Substitutions in a minibinder against a Branchiostoma C-type lectin

The target is C-type lectin domain family 4 member F-like, from Branchiostoma, possibly a single domain of it.

Target sequence: MGKCYRFSVDRKPYNESRATCHEEGGRLATVKNNETHNFLANHVRATTKAHTWIGLSDQETEGLWVWDDGTLRVGDGFWGTKEPNGGTRENCVHIYPDKDYRWNDSTCPSSYYYICEI

Starting binder sequence: QNKKVEKTLIFGYPDKDGNARYIEVDIDKDGNIIVIYAGKYDPKKNEVIKEKRFKPPEKVKDKTSKEVFEEVLKDLEEGKLEEV

A model of the two together, with the target as the first chain:
């Protein structure tokens, strides 16, 4: 998996963010280990300090979290305290400053910054 | 000097030692690179710092963000970018 990330300076809904990353030759970021999580979280903490999409959603099948590269999420992940909590209405995952830059599930139409893996 | 930044691409990657490195590429409305910055994450300050500033390469139009990153990184690593 590629180790380069593009950090957006604009905000978009999840699916538009995903499409933008694909148009650029990449995908929304996959966060499968501590090193990657810390790298992305530290960037957001050091810059925007704002909600930022990563490439994880359960839009196709509720409760089945799938990365933008098509693989299933395995392991515990990097969820914030008491997350995920959105049920069928919050199907897209972002870095969440209020939970120490861990993951939160949110409504996919929300406009957040986004990270492309390229 | 009259060039307005239309688009900014911010790339982050680990170097061979695992340090967080950054490349920022500012692009005008015509798709030309205006300037390239190279930077790093400073864990003591919790900041991204722009360390060096470079002139753009000559030909940059019609490239994906991935292509821009790969070319700029190669030029940076080979010492081919002119610092300003």
């Amino acid at each position: 998996m590629g180790k380069c990330y593009r950090f957006s300076v604009d905000r978009k809904p999840y699916n538009e963010s995903r499409a933008t990353c694909h148009e650029e030759g990449g995908r929304l970021a996959t966060v499968k280990n501590n090193e990657t999580h810390n790298f992305l979280a530290n960037h957001v903490r050091a810059t925007t300090k704002a909600h930022t999409w990563i490439g994880l959603s359960d839009q196709e099948t509720e409760g089945l979290w799938v990365w933008d590269d098509g693989t299933l999420r395995v392991g515990d992940g990097f969820w914030g305290t008491k997350e995920p909590n959105g049920g069928t209405r919050e199907n897209c995952v972002h870095i969440y400053p209020d939970k120490d830059y861990r993951w939160n599930d949110s409504t996919c139409p929300s406009s957040y910054y986004y990270i492309c893996e390229i | 000097q009259n060039k307005k930044v239309e688009k900014t691409l911010i790339f982050g990657y680990p170097d061979k030692d695992g340090n967080a490195r950054y490349i920022e590429v500012d692009i005008d409305k015509d798709g030309n690179i205006i300037v390239i910055y190279a930077g790093k994450y400073d864990p003591k300050k919790n900041e991204v710092i722009k360390e060096k500033r470079f002139k753009p390469p000559e030909k940059v139009k019609d490239k994906t963000s991935k292509e821009v990153f790969e070319e700029v990184l190669k030029d940076l690593e080979e010492g081919k970018l002119e610092e300003v």

All structures and binding outcomes here are computed predictions, and none has been measured.

Does L9G, in the binder's first strand, weaken predicted binding?

Result: Yes, predicted binding is far weaker than for the starting design, which remains the baseline, the best design so far. L9 only grazes target R6, and glycine makes no lasting contact. So small a loss hardly explains the drop. Glycine is flexible and a poor strand former, so it may unsettle the binder's strand.

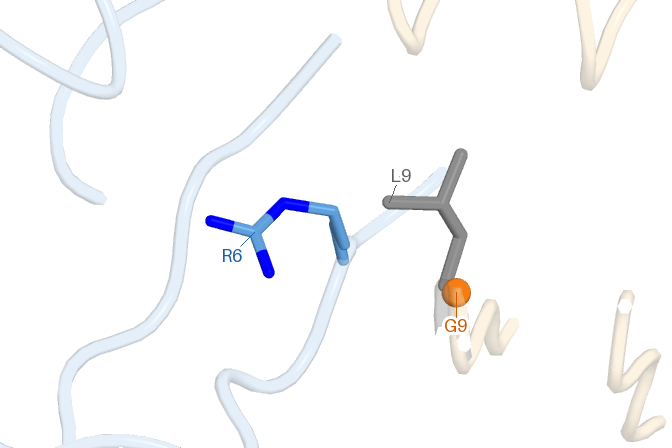
L9G near target R6, with the old side chain in gray, the new one in orange and target residues in blue. Here and below, any dashes link polar atoms that lie close in one sampled model; the text follows the consensus of the predictions, so the two can differ.

Does Y13A, further along that strand, give stronger predicted binding than the baseline?

Result: No, it is predicted to roughly match the baseline and is not kept. Alanine rests against target C4 as tyrosine does, suggesting that the ring is dispensable. Nearby contacts rearrange: among other changes, binder F11 leaves target C4 and binder Y41 gains a hydrogen bond to target H43.

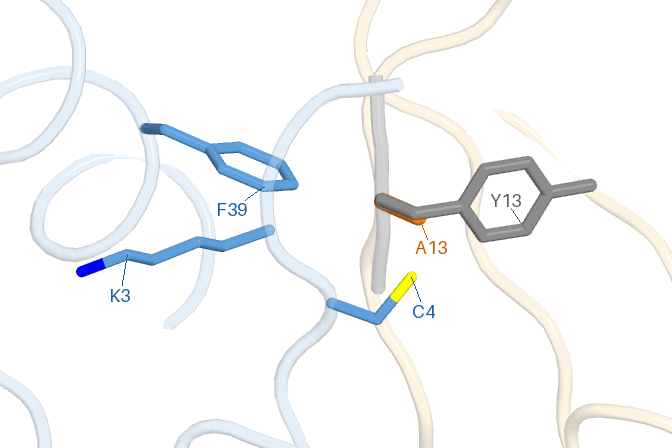
Y13A with target K3, C4 and F39.

Should I prioritize P57R, in a binder loop, when choosing which binders to make?

Result: Yes, predicted binding rises, and this mutant becomes the baseline. Neither proline nor arginine has a steady contact with the target, so the contacts do not explain the gain. A freer backbone or an added positive charge could act indirectly.

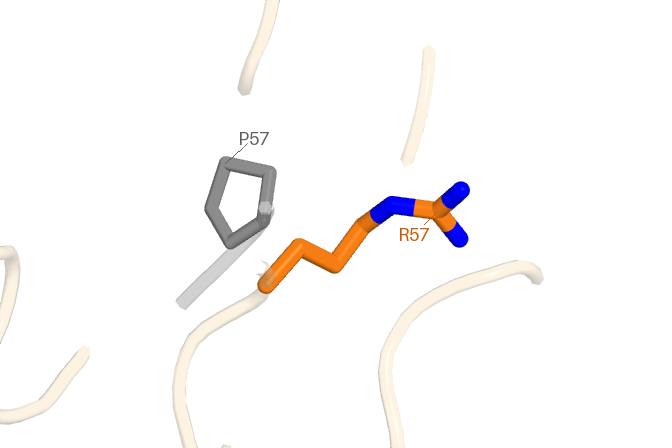
P57R, with no target residue close enough to draw.

What is the effect of combining F11M, G12W and Y41S?

Result: Very unfavourable. Predicted binding suffers greatly, and the baseline stays. The mutant has no reliable placement on the target. In the baseline's first strand, F11 lies against target C4, R6 and I118, and G12 forms a backbone hydrogen bond with target Y5. Binder Y41, in the third strand, touches target A46. Removing those aromatic rings or adding bulk at position 12 could each do harm, and the effects cannot be separated.

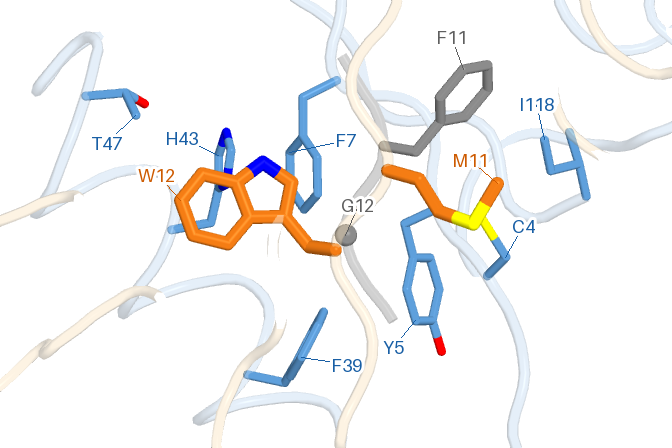
G12W and F11M laid onto the earlier design's pose, with target C4, Y5, F7, F39, H43, T47 and I118.

If we introduce G12Y alone, should we expect the binder to improve?

Result: No, expect a large decline, so it is dropped. Tyrosine keeps the backbone hydrogen bond to target Y5 and adds contact with target F7 and H43, but the binder shifts. Binder I10 loses its backbone bond to target F7 and its contact with V9, and binder F11 leaves target R6. Glycine probably lets the binder's strand lie close to the target's, where a side chain acts as a wedge.

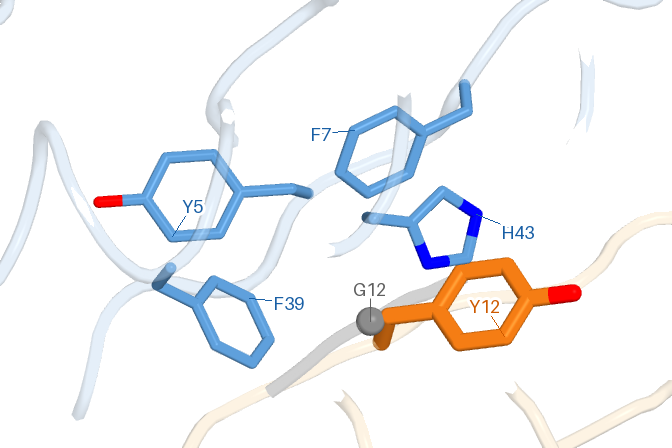
G12Y with target Y5, F7, F39 and H43.

Do G12A, E47K and S65H together make a weaker binder in the prediction?

Result: Yes, a far weaker one, and the baseline is unchanged. Binder A12 keeps the bond to target Y5 and presses on target F7 and F39. In the fourth strand, K47 skims target A46 as glutamate does. In the helix, H65 keeps serine's contact with target E24, hydrogen-bonds to it and reaches target R6. Even a methyl group may crowd position 12, though the other substitutions could contribute.

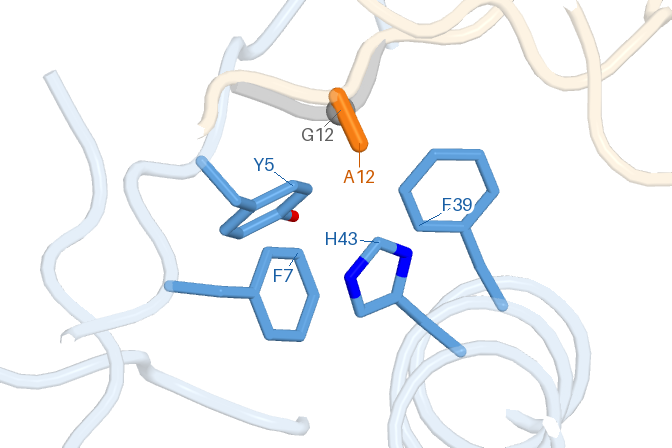
G12A with target Y5, F7, F39 and H43.

Do F11W, E47N and K66R bring about stronger predicted binding than the baseline?

Result: No, modelled binding weakens sharply, and none is kept. Binder W11 retains target R6 but loses the contacts F11 makes with C4 and I118. Binder N47 still only brushes target A46, and R66, in the helix, meets target I118 as lysine does. The larger tryptophan may fit phenylalanine's site poorly, but it is not tested alone.

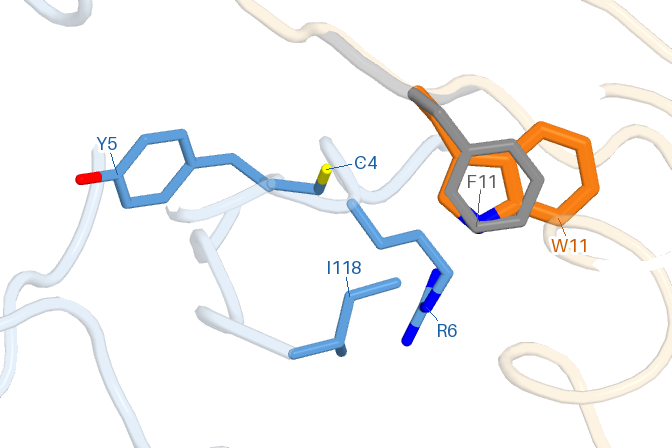
F11W with target C4, Y5, R6 and I118.

Should I prioritize I10F, in the first strand?

Result: No, predicted binding falls, so I10 stays. Phenylalanine preserves the backbone hydrogen bond to target F7, but trades isoleucine's contact with target V9 for contacts with F7 and H43. Binder K66 also gains a backbone bond to target E24, which does not rescue the mutant. Isoleucine's branched shape may suit both the strand and the surface beside V9 better than a flat ring.

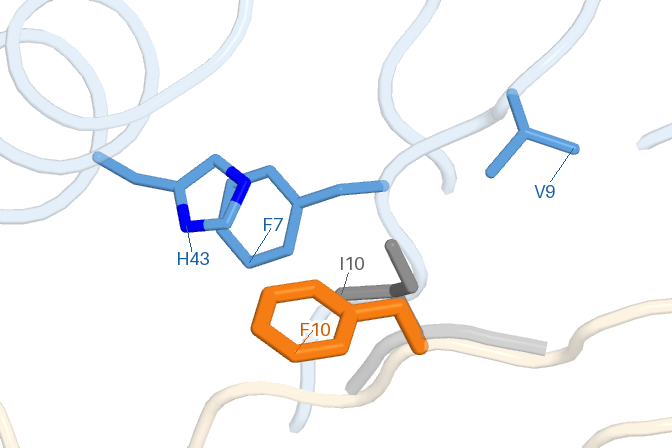
I10F with target F7, V9 and H43.

How would you characterise the effect of S65N, in the binder's helix?

Result: Unfavourable. Predicted binding suffers, and serine is retained. Serine sits against target E24, while asparagine also hydrogen-bonds to it and touches target R6. Binder P14 gains contact with target M1 too. These additions do not explain a decline. Since histidine also reaches R6 in a poorer mutant, this spot may prefer a small side chain.

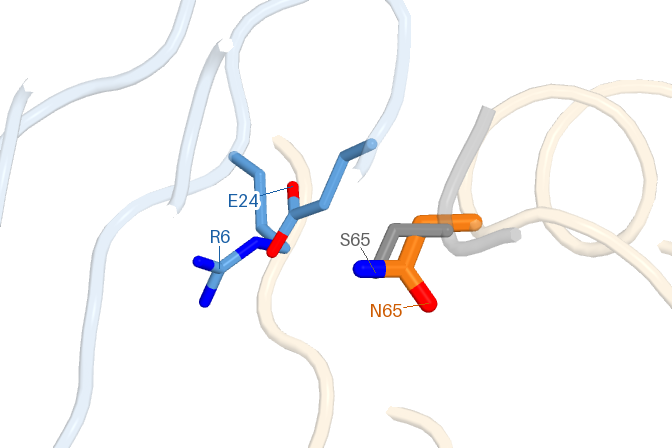
S65N with target R6 and E24.

If we introduce I10Q, F11R and F69Y, should we expect improvement?

Result: No, expect a steep decline, leaving the baseline in place. The model cannot place this mutant with confidence. In the baseline, binder I10 touches target V9, F11 covers target C4, R6 and I118, and F69 reaches target C4 from the helix. Each substitution makes a hydrophobic contact more polar, and R11 would put a positive charge near target R6. Any of these might be responsible.

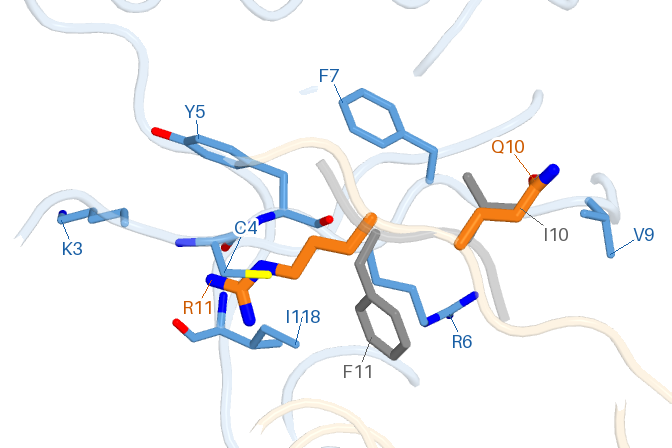
I10Q and F11R laid onto the earlier design's pose, with target K3, C4, Y5, R6, F7, V9 and I118.

Is a mutant with I10F, F11L and S65Q predicted to be a weaker binder?

Result: Yes, it is predicted to be much weaker and is set aside. No dependable binding arrangement emerges to replace the baseline contacts of binder I10 with target F7 and V9, F11 with target C4, R6 and I118, and S65 with target E24. I10F is already unfavourable alone. Losing the ring at position 11 or lengthening residue 65 may add to the cost, even though positions 10 and 11 stay hydrophobic.

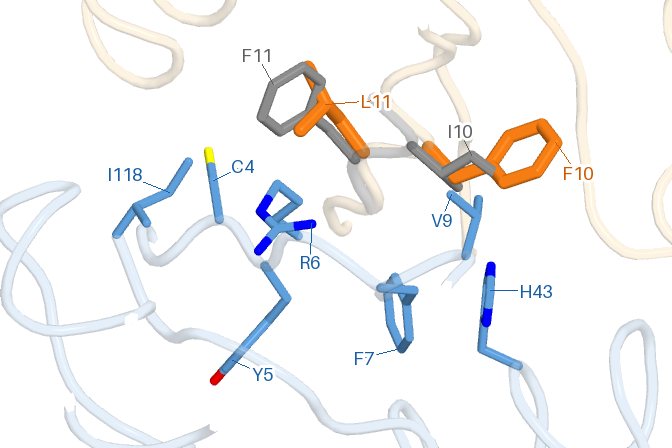
I10F and F11L with target C4, Y5, R6, F7, V9, H43 and I118.

Does V48P, in the fourth strand, give stronger predicted binding than the baseline?

Result: No, predicted binding weakens greatly, and valine stays. Proline sits more firmly against target A46 and T47, which valine only skims, and binder P14 picks up target G2. The cost may lie within the binder, since proline lacks the backbone NH used in strand pairing and restricts the chain's shape.

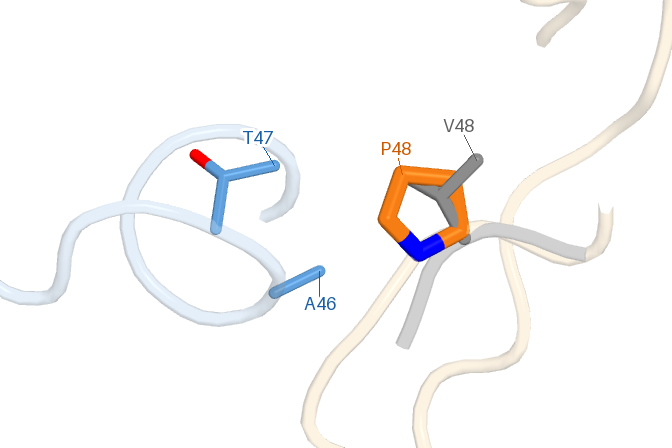
V48P with target A46 and T47.

Should I prioritize D62K, in a binder loop?

Result: Yes, predicted binding rises, and D62K joins P57R in the baseline. Neither aspartate nor lysine contacts the target steadily, so there is no direct explanation. The charge reversal lies just before the helix that meets target E24, and a longer-range attraction to target E23 and E24 is one possibility.

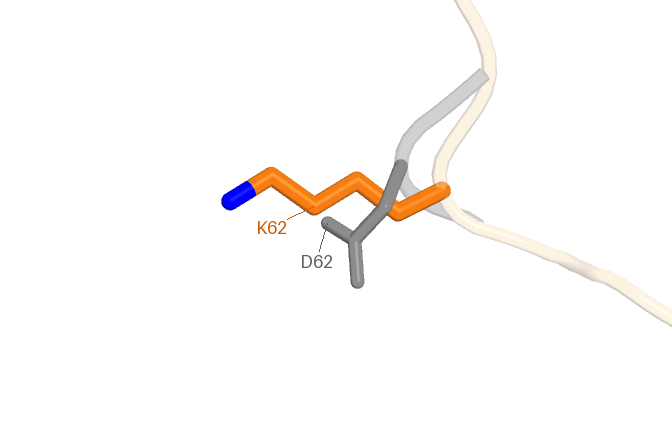
D62K, with no target residue near enough to show.

What effect does E47D, in the fourth strand, have?

Result: Neutral. Predicted binding is essentially unaltered, and the baseline keeps E47. Both acidic side chains make only glancing contact with target A46, so shortening this one probably matters little. Binder F69 gains contact with target I118 without evident benefit.

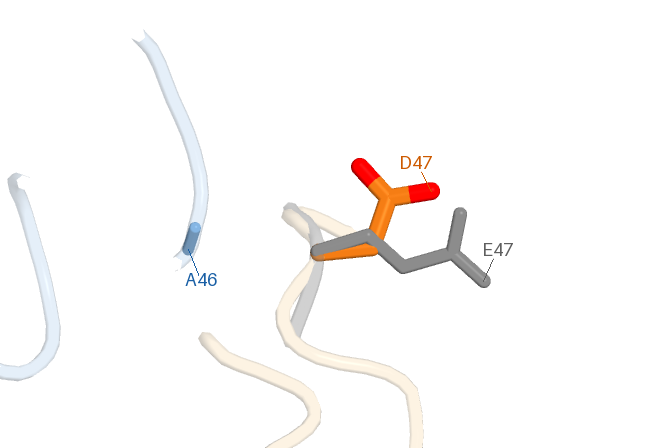
E47D with target A46.

If we introduce P14L, R21K and P56I, should we expect a better binder?

Result: Yes, improvement is expected, and all three enter the baseline. In the first strand, P14 only brushes target K3, whereas leucine lies against E35 and F39 on a target helix. Binder K21, in the second strand, newly grazes target F39, and loop position 56 has no steady contact before or after. Binder I10 adds packing against target F7, and Y41 against target F39. Leucine's hydrophobic cover of F39 is a plausible cause, but no mutant isolates it.

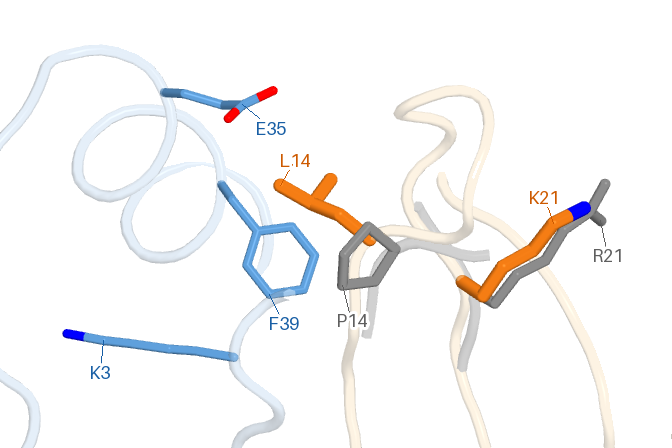
P14L and R21K with target K3, E35 and F39.

Does A20L, in the second strand, weaken predicted binding?

Result: Yes, it gives a weaker predicted binder and is not adopted. Leucine touches target F39 just as alanine does, but binder L14 loses its contact with that ring. The larger side chain seems to compete with its neighbour for the same surface.

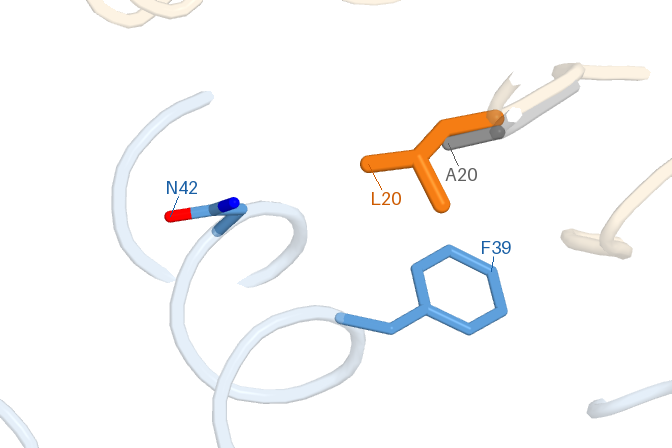
A20L with target F39 and N42.

Does G12L bring about stronger predicted binding than the baseline?

Result: No, predicted binding falls a long way, and glycine stays. Where binder G12 pairs with the backbone of target Y5, the leucine mutant finds no convincing position on the target. Together with the tyrosine, tryptophan and alanine mutants, this suggests there is little room for a side chain here.

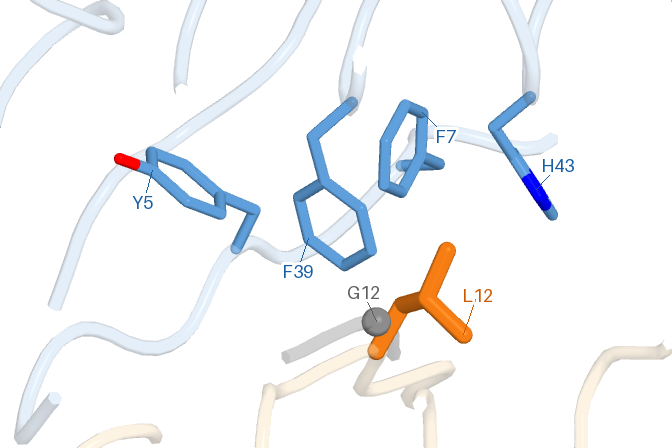
G12L with target Y5, F7, F39 and H43.

Should I prioritize the combination of I10V, A20D and F69I?

Result: No, predicted binding falls, and the baseline stands. Binder V10 keeps the backbone bond to target F7 but loses isoleucine's packing against F7 and V9. Binder D20 still touches target F39, now placing a charge beside a hydrophobic ring, and I69 keeps the contact with target C4. Binder Y41 leaves target F39, while L73 gains target M1. Poorer cover of these hydrophobic surfaces may explain the decline, though no one substitution can be blamed.

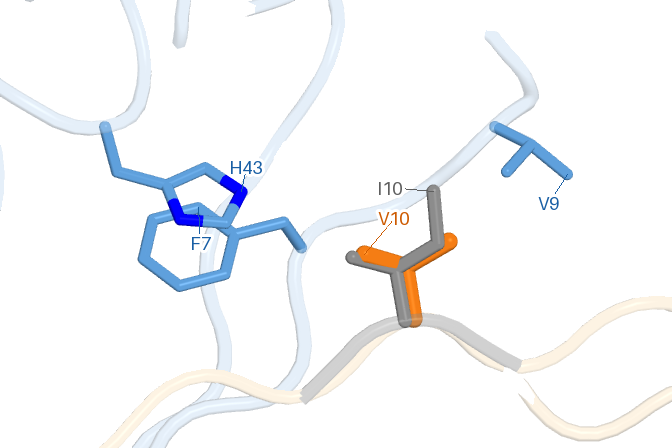
I10V with target F7, V9 and H43.

The best design overall carries P14L, R21K, P56I, P57R and D62K. It is predicted to bind far better than the starting design, with a confidently modelled interface.

Final binder sequence: QNKKVEKTLIFGYLDKDGNAKYIEVDIDKDGNIIVIYAGKYDPKKNEVIKEKRFKIREKVKKKTSKEVFEEVLKDLEEGKLEEV

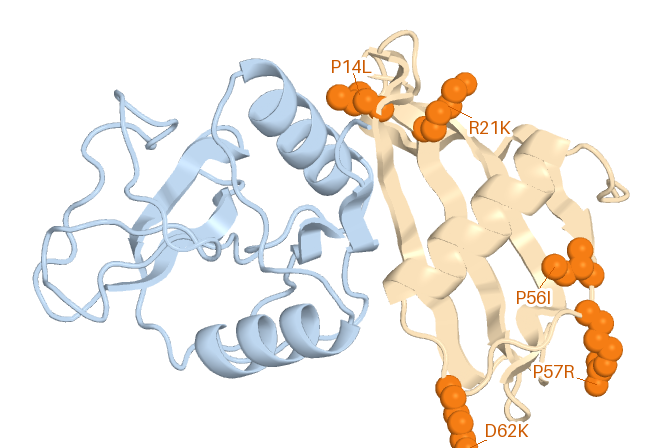
The whole final complex, with the target in pale blue, the binder in pale orange and side chains that differ from the start as orange spheres.

What does this target want from a binder? The predictions favor a strand paired with the target's own, through backbone hydrogen bonds from binder I10 to target F7 and from binder G12 to target Y5. They favor glycine at position 12 and isoleucine at 10, filling the space by target F7 and V9. Phenylalanine at 11, against target R6 and I118, appears worth keeping, though it is only ever replaced alongside other substitutions. Position 13 tolerates alanine.

On the target's helix, the favored design surrounds F39 with binder L14, a small A20 and Y41, while binder Y22 and Y41 meet target H43 and binder N46 meets R45. The binder's own helix offers a small polar S65 to target E24, K66 to I118 and F69 to C4. Positive residues at loop positions 57 and 62 improve predicted binding without steady contact.

The predictions argue against any side chain at position 12, extra bulk at 10, 20 or 65, and probably polar replacements at 10 and 11. They also disfavor glycine at 9 and proline at 48, which may disturb the binder's strands. Added contacts alone are a poor guide, since several mutants gain them and are still predicted to bind less well.